Substitutions in a minibinder against NIF3

The target is NGG1p interacting factor NIF3, from Campylobacterales.

Target sequence: MPLSAWIKEREKNISKGTSMYQISFYVPKSHTELVKKAMFDAGAGSTNNSNYTNCSWQIEGEGQYMPTQKANPFIGKLGQLEIIPEHKVEMVCASEYIDEAISALKITHPYDEIAYCVIRMEAI

Starting minibinder: MKFKNLEEALAVLDEEDRKKVEEIAKEHPEPKAEFVILPDVKKKKPKLYYAPYKEGEEEPDIFDIDLN

Backbone model:
């Protein structure tokens, strides 16, 4: 979705009282498209009246972590720093779909602990 | 739901859905693959995602199948 169209759709939803959220998460490249597709099918990446669907933004980068004793790691060993190529992905999601979208993220994501954030978009 | 392999995914499907999934897995066979079933909110039906990983490729093509 072009930025201008996204801004216009957000303003329309604010005038109707519909809450919008921004979801961001980090995912290994092997699962980026699977996770995105499942989240879009769960209702993320659009608003109720948008002419655009499957909307997201992503950038390639490096994730970093060090597992602790409590970890059941997909990758890595206790006390060793791990650096992994990942995508950071961002998409919007209307409040009525947020629970299903996060469920889709958790089920498709390869990690047992997922780095993600959900931010409510303010009406201004 | 996430499944270990094709056989486990097929075990939860009716005969019609099994035929659809077997066909796509036969057309795109890979030893490493993801099988996931989740609701499709728009269609109000379950959907199976099949993600076969080809040798030397990081990102698979994703195939989805509407289930009954």
């Amino acid at each position: 979705m072009p930025l201008s169209a996204w801004i216009k759709e957000r303003e329309k939803n604010i005038s109707k009282g519909t809450s919008m959220y921004q979801i961001s998460f980090y995912v290994p490249k092997s699962h980026t498209e699977l996770v995105k597709k499942a989240m879009f099918d769960a209702g993320a990446g659009s608003t109720n009246n948008s002419n655009y669907t499957n909307c997201s933004w992503q950038i390639e980068g490096e994730g970093q972590y060090m597992p602790t004793q409590k970890a059941n790691p997909f990758i890595g060993k206790l006390g060793q720093l791990e650096i992994i190529p990942e995508h950071k992905v961002e998409m919007v999601c209307a409040s009525e779909y947020i629970d299903e979208a996060i469920s889709a993220l958790k089920i498709t994501h390869p990690y047992d602990e997922i780095a993600y954030c959900v931010i409510r978009m303010e009406a201004i | 739901m996430k499944f270990k392999n094709l056989e486990e995914a097929l075990a939860v499907l009716d005969e019609e859905d099994r035929k659809k999934v077997e066909e796509i897995a036969k057309e795109h066979p890979e030893p490493k693959a993801e099988f996931v079933i989740l609701p499709d909110v728009k269609k109000k039906k379950p959907k199976l995602y099949y993600a076969p990983y080809k040798e030397g490729e990081e990102e698979p093509d994703i195939f989805d199948i509407d289930l009954n």

All structures and outcomes here are computed predictions, none confirmed by experiment.

The first trial is L38I, in the binder's first strand, where leucine rests against target A104 and I107. The predicted interaction between the target and the L38I variant benefits. Isoleucine keeps both partners, while binder K42 and K44 gain hydrogen bonds to the backbone of target E96 and D41, respectively, and binder V41 loses its backbone bond to D41. The beta-branched side chain may suit the strand and resettle the following loop. This variant becomes the parent sequence.

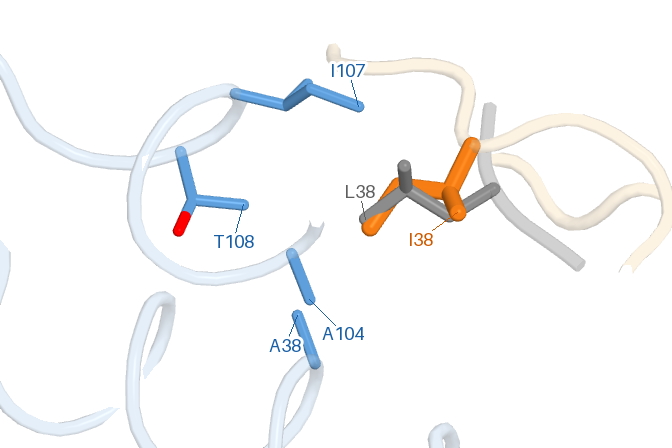
L38I near target A104 and I107, with the old side chain gray, the new one orange and target residues blue. Each close-up shows one of several predicted models, with close polar atoms joined by dashes; some don't hold up in repeat predictions, and the text doesn't count them.

Trial 2, K44E, reverses the charge of the loop lysine that bonds to the backbone of target D41. The variant shows a large loss in predicted affinity. Glutamate finds no lasting partner, and binder K42 loses its bond to target E96. A carboxylate cannot donate a hydrogen bond and is probably unwelcome beside the acidic D41.

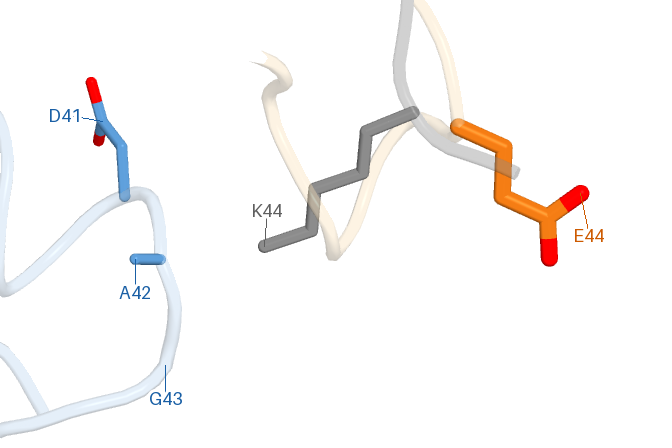
K44E beside target D41, A42 and G43.

Trial 3 is I38V+D64A. Binder I38 touches target A104 and I107, while D64, in the third strand, forms a salt bridge with target K37 but lies near the like-charged target D41. The pair is expected to leave the binder holding the target more tightly. V38 keeps I107, A64 only grazes the target, and binder V36 and P39 now reach I107, with V36 also meeting target T108. Closer seating of the strand, relief of repulsion, or both could be responsible. Both substitutions enter the parent sequence.

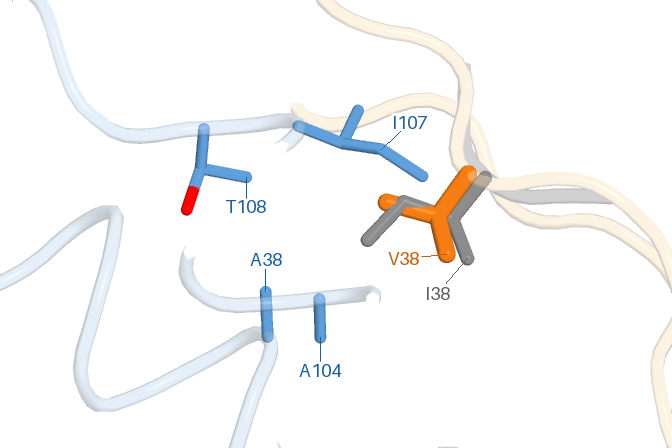
I38V among target A38, A104, I107 and T108.

Trial 4, Y49D, replaces a second-strand tyrosine that lies across target L34, K37, A38 and D41 and hydrogen-bonds to D41. The modelled interaction suffers greatly, and the binder can no longer be placed reliably on the target. Aspartate likely fails to cover this stretch of helix and brings negative charge close to D41.

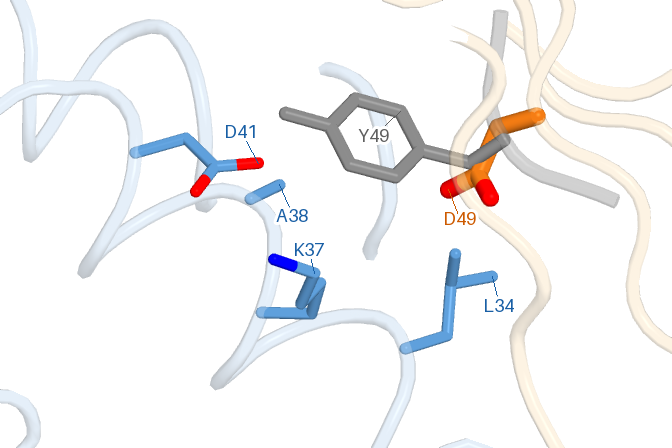
Y49D laid onto the earlier design's pose, with target L34, K37, A38 and D41.

Trial 5 is I62D, at a loop isoleucine nestled against target E33, L34 and K37. The computed result is a large loss in affinity, with no dependable bound arrangement. Two of those partners are charged, but isoleucine presumably uses their hydrocarbon stems, together with L34, as a nonpolar surface that aspartate suits poorly.

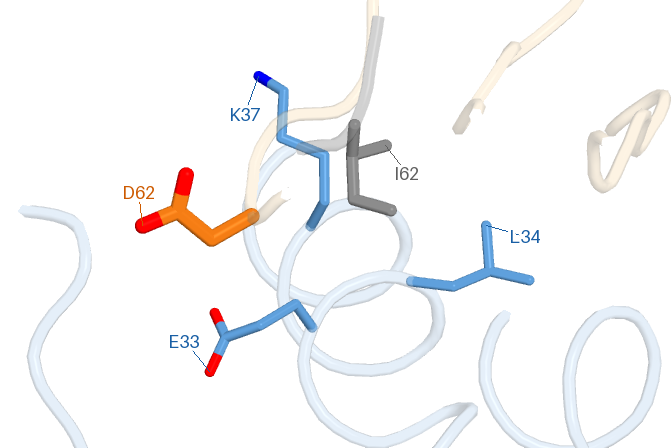
I62D laid onto the earlier design's pose, with target E33, L34 and K37.

Trial 6 is E34K+K47R. Binder E34, in the first strand, touches and hydrogen-bonds to target H31, and K47, in the second, forms a salt bridge with target D41. The variant is predicted to bind much less tightly. R47 preserves the salt bridge, whereas K34 leans on target S30 and H31 without the hydrogen bond. That missing bond is a plausible cause, though the arginine's effect cannot be separated.

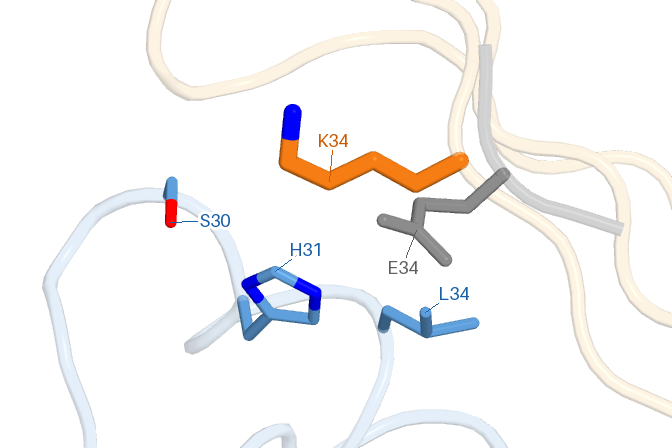
E34K beside target S30, H31 and L34.

Trial 7, K2I+Y49R, changes a loop lysine bonded to the backbone of target H109, along with the tyrosine covering target L34, K37, A38 and D41. The predicted interaction suffers severely, and no well-defined complex emerges. Since aspartate at position 49 has the same effect, loss of the aromatic ring is a likely reason, but K2I may contribute.

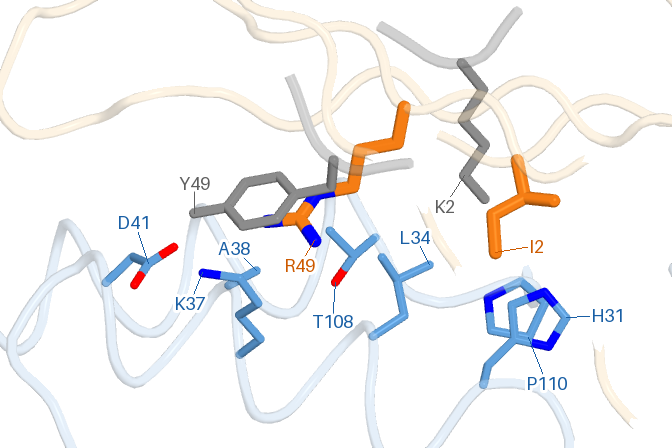
Y49R and K2I with target residues including L34, K37, D41, T108 and P110.

Trial 8 is M1L+K2H, at the binder's amino terminus, where M1 brushes target I107 and K2 bonds to the backbone of target H109. Modelled against the target, the variant loses affinity. L1 makes no persistent contact, while H2 bonds to the backbone of I107 instead and touches target T108. The shorter histidine may be unable to reach lysine's partner, although neither substitution is tested alone.

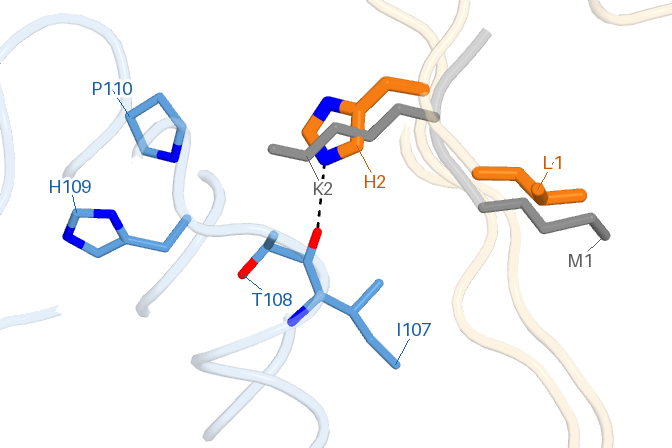
K2H and M1L near target I107, T108, H109 and P110.

Trial 9, V36F, enlarges a first-strand valine that sits against target I107 and T108. It is expected to leave the binder far more loosely bound. Phenylalanine keeps both partners and adds target L34, but the binder shifts, and its K2 and P39 lose their holds on target H109 and I107. The ring is probably too bulky for the original fit, so its added contact comes at the expense of others.

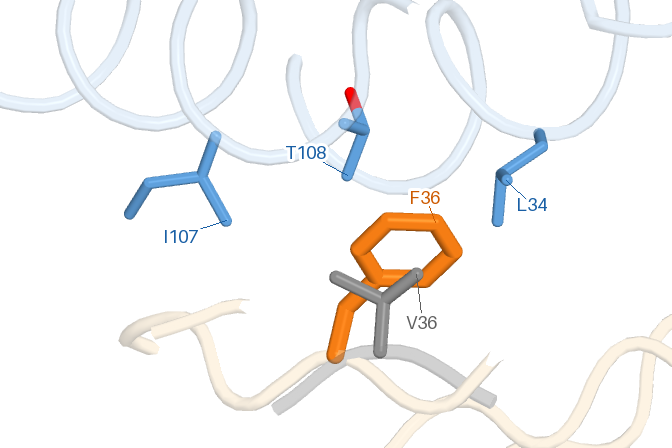
V36F among target L34, I107 and T108.

Trial 10 is A9L+V38A. Binder A9, in the first helix, has no regular target partner, and V38 touches target I107. The computed interaction suffers heavily. Neither new residue engages the target, and binder V36 and P39 also lose I107. Alanine seems too small to sustain this nonpolar cluster, though L9 could also disturb the binder's own fold.

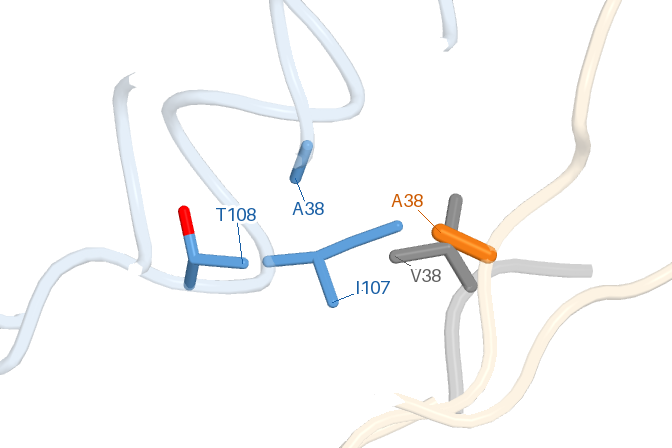
V38A near target A38, I107 and T108.

Trial 11, K2I+K42E, replaces two loop lysines. K2 bonds to the backbone of target H109, while K42 bonds to that of target E96 and lies against target E100 in a salt bridge. The prediction is a steep loss in affinity. I2 only skims the target, and E42 puts negative charge next to E100. Turning attraction into repulsion probably hurts, as may losing the backbone bonds.

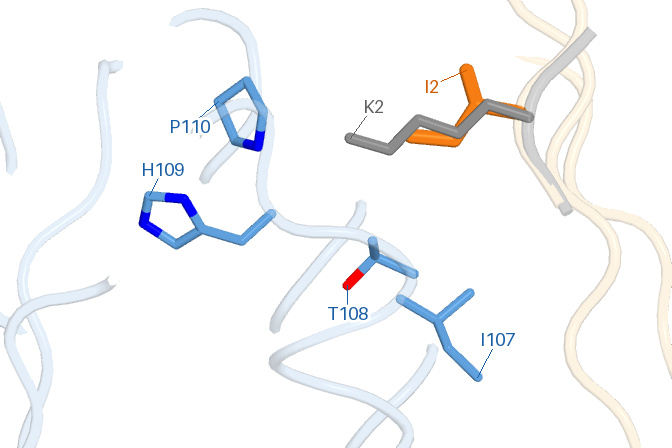
K2I beside target I107, T108, H109 and P110.

Trial 12, E34A+I62V, shortens the glutamate bonded to target H31 and the isoleucine resting on target E33, L34 and K37. Together they are predicted to make binding much weaker. A34 loses the hydrogen bond and scarcely reaches the target, while V62 retains its partners. As in trial 6, suspicion falls on the lost H31 bond, but valine may also fill its site less well.

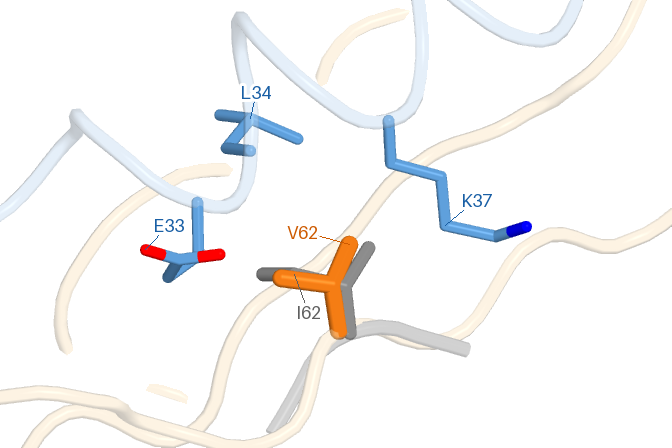
I62V against target E33, L34 and K37.

Trial 13 is K44R, at the loop lysine that now bonds to the backbone of both target D41 and A42. The predicted interaction is essentially unaffected. Arginine keeps the bond to D41 and lies against A42. Set beside K44E, this suggests that the site accepts a long, positively charged hydrogen-bond donor of either kind. The parent sequence keeps lysine.

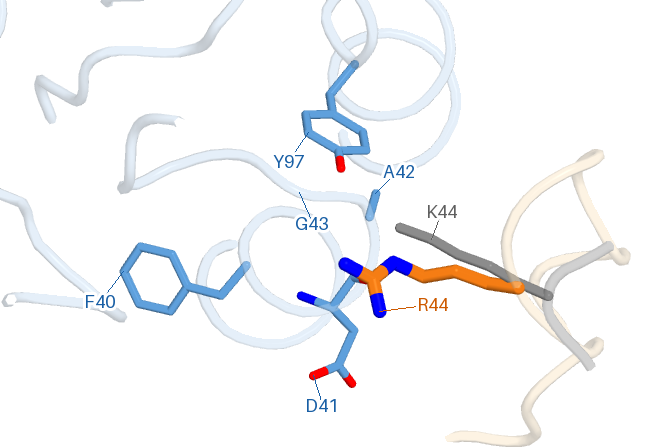
K44R with target F40, D41, A42, G43 and Y97.

Trial 14 is K42S+A64F. Binder K42 engages target E96 and E100, and A64 makes only glancing contact with target K37 and D41. The variant's computed affinity falls sharply. Serine hydrogen-bonds to E100 but gives up the salt bridge and the bond to E96, while F64 settles against K37. Losing lysine's reach and charge would fit trial 11, although the bulky ring may carry its own cost.

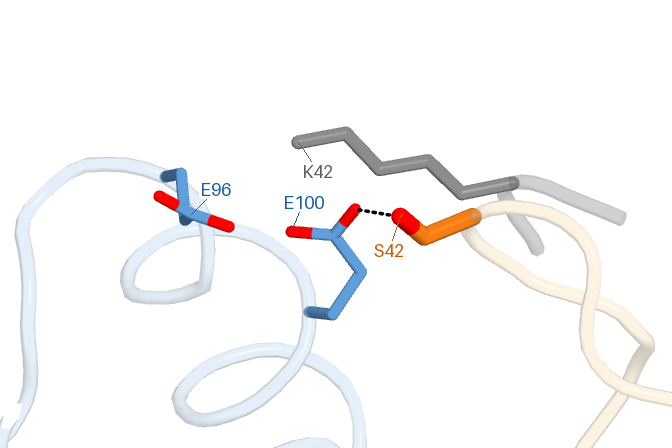
K42S near target E96 and E100.

Trial 15, K2L+E59F, alters the lysine bonded to the backbone of target H109 and a loop glutamate close to the like-charged target E33. The binder is expected to hold the target much less tightly. F59 lies against target E33 and H87, but L2 has no stable partner. The lost bond at position 2 may outweigh the new packing, or the phenylalanine may itself be unfavorable.

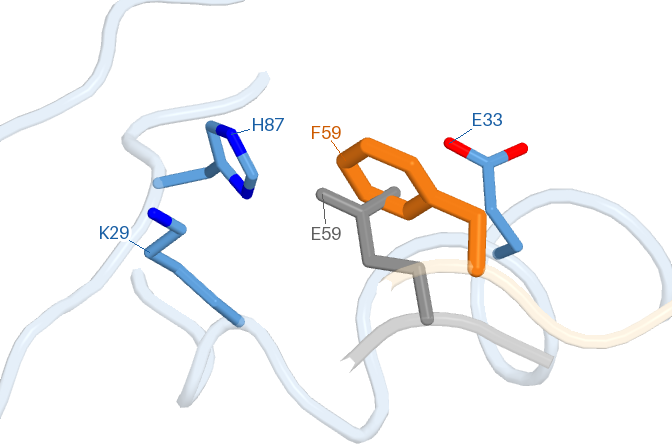
E59F among target K29, E33 and H87.

Trial 16, I62R, puts a positive charge in place of the isoleucine touching target E33, L34 and K37. The modelled interaction suffers badly, and the binder's placement becomes uncertain. With both aspartate and arginine disfavored, the site appears to need a compact nonpolar side chain.

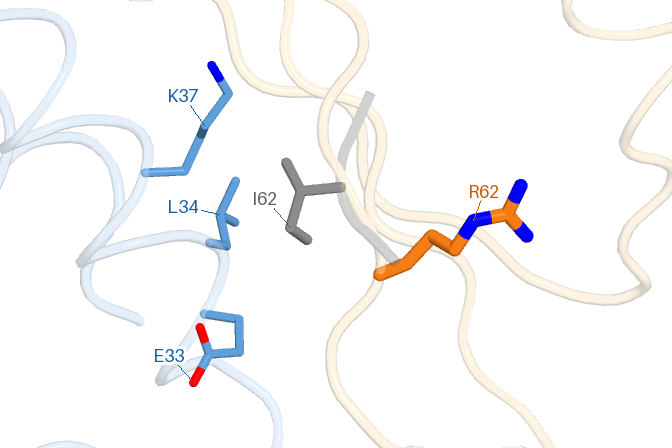
I62R beside target E33, L34 and K37.

Trial 17 is E59S, which removes the binder's negative charge near target E33. Predicted affinity shows almost no change. Serine hardly meets E33, so the repulsion it relieves is probably minor. Binder K44 also loses its bond to target A42, suggesting that this bond is not essential. The substitution is not carried forward.

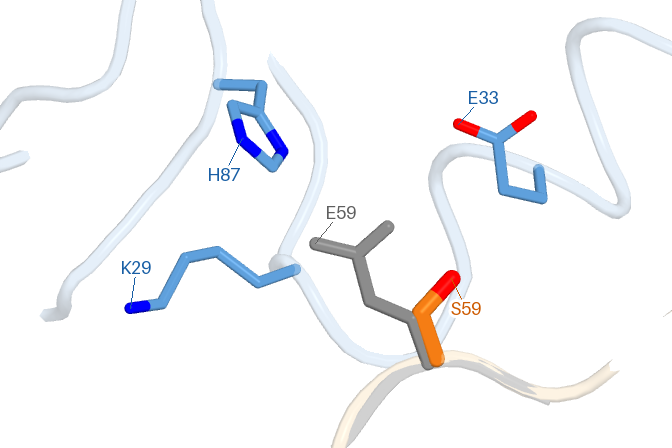
E59S near target K29, E33 and H87.

The best design is the parent sequence from trial 3. It differs from the start by L38V+D64A and is predicted to bind far better.

Final sequence: MKFKNLEEALAVLDEEDRKKVEEIAKEHPEPKAEFVIVPDVKKKKPKLYYAPYKEGEEEPDIFAIDLN

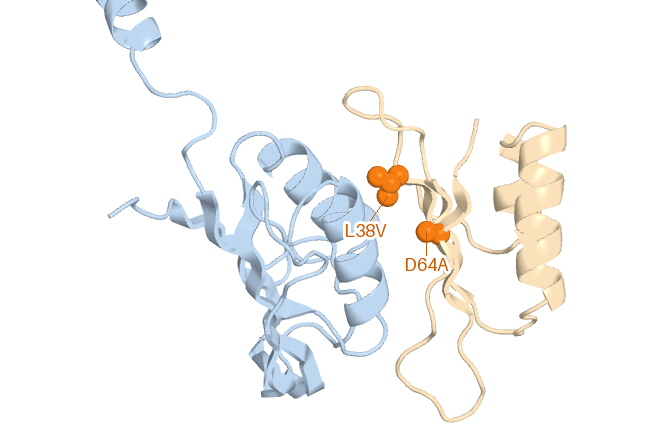
The whole final complex, with the target pale blue, the binder pale orange and the side chains changed by L38V+D64A as orange spheres.

The predictions favor a binder that covers two nonpolar patches on this target. Along the target helix from E33 to D41, they favor tyrosine at binder position 49, which offers both a ring and a hydrogen bond, and isoleucine at 62. Around target I107 and T108, they favor modest beta-branched side chains at binder positions 36 and 38, supported by P39.

Around these patches, they favor long, positive side chains at binder positions 42, 44 and 47, facing target E96, E100 and D41. Binder E34 bonding to target H31, binder K2 reaching the backbone of target H109, and a small neutral residue at 64 also appear useful, though the evidence for these, and for 42 and 47, comes from paired substitutions. Binder position 59 tolerates serine. The changes predicted to be worth avoiding in the binder are charge at 49 or 62, a bulky ring at 36, an acid at 44 and, less certainly, alanine at 38 or the loss of K2, E34 or K42.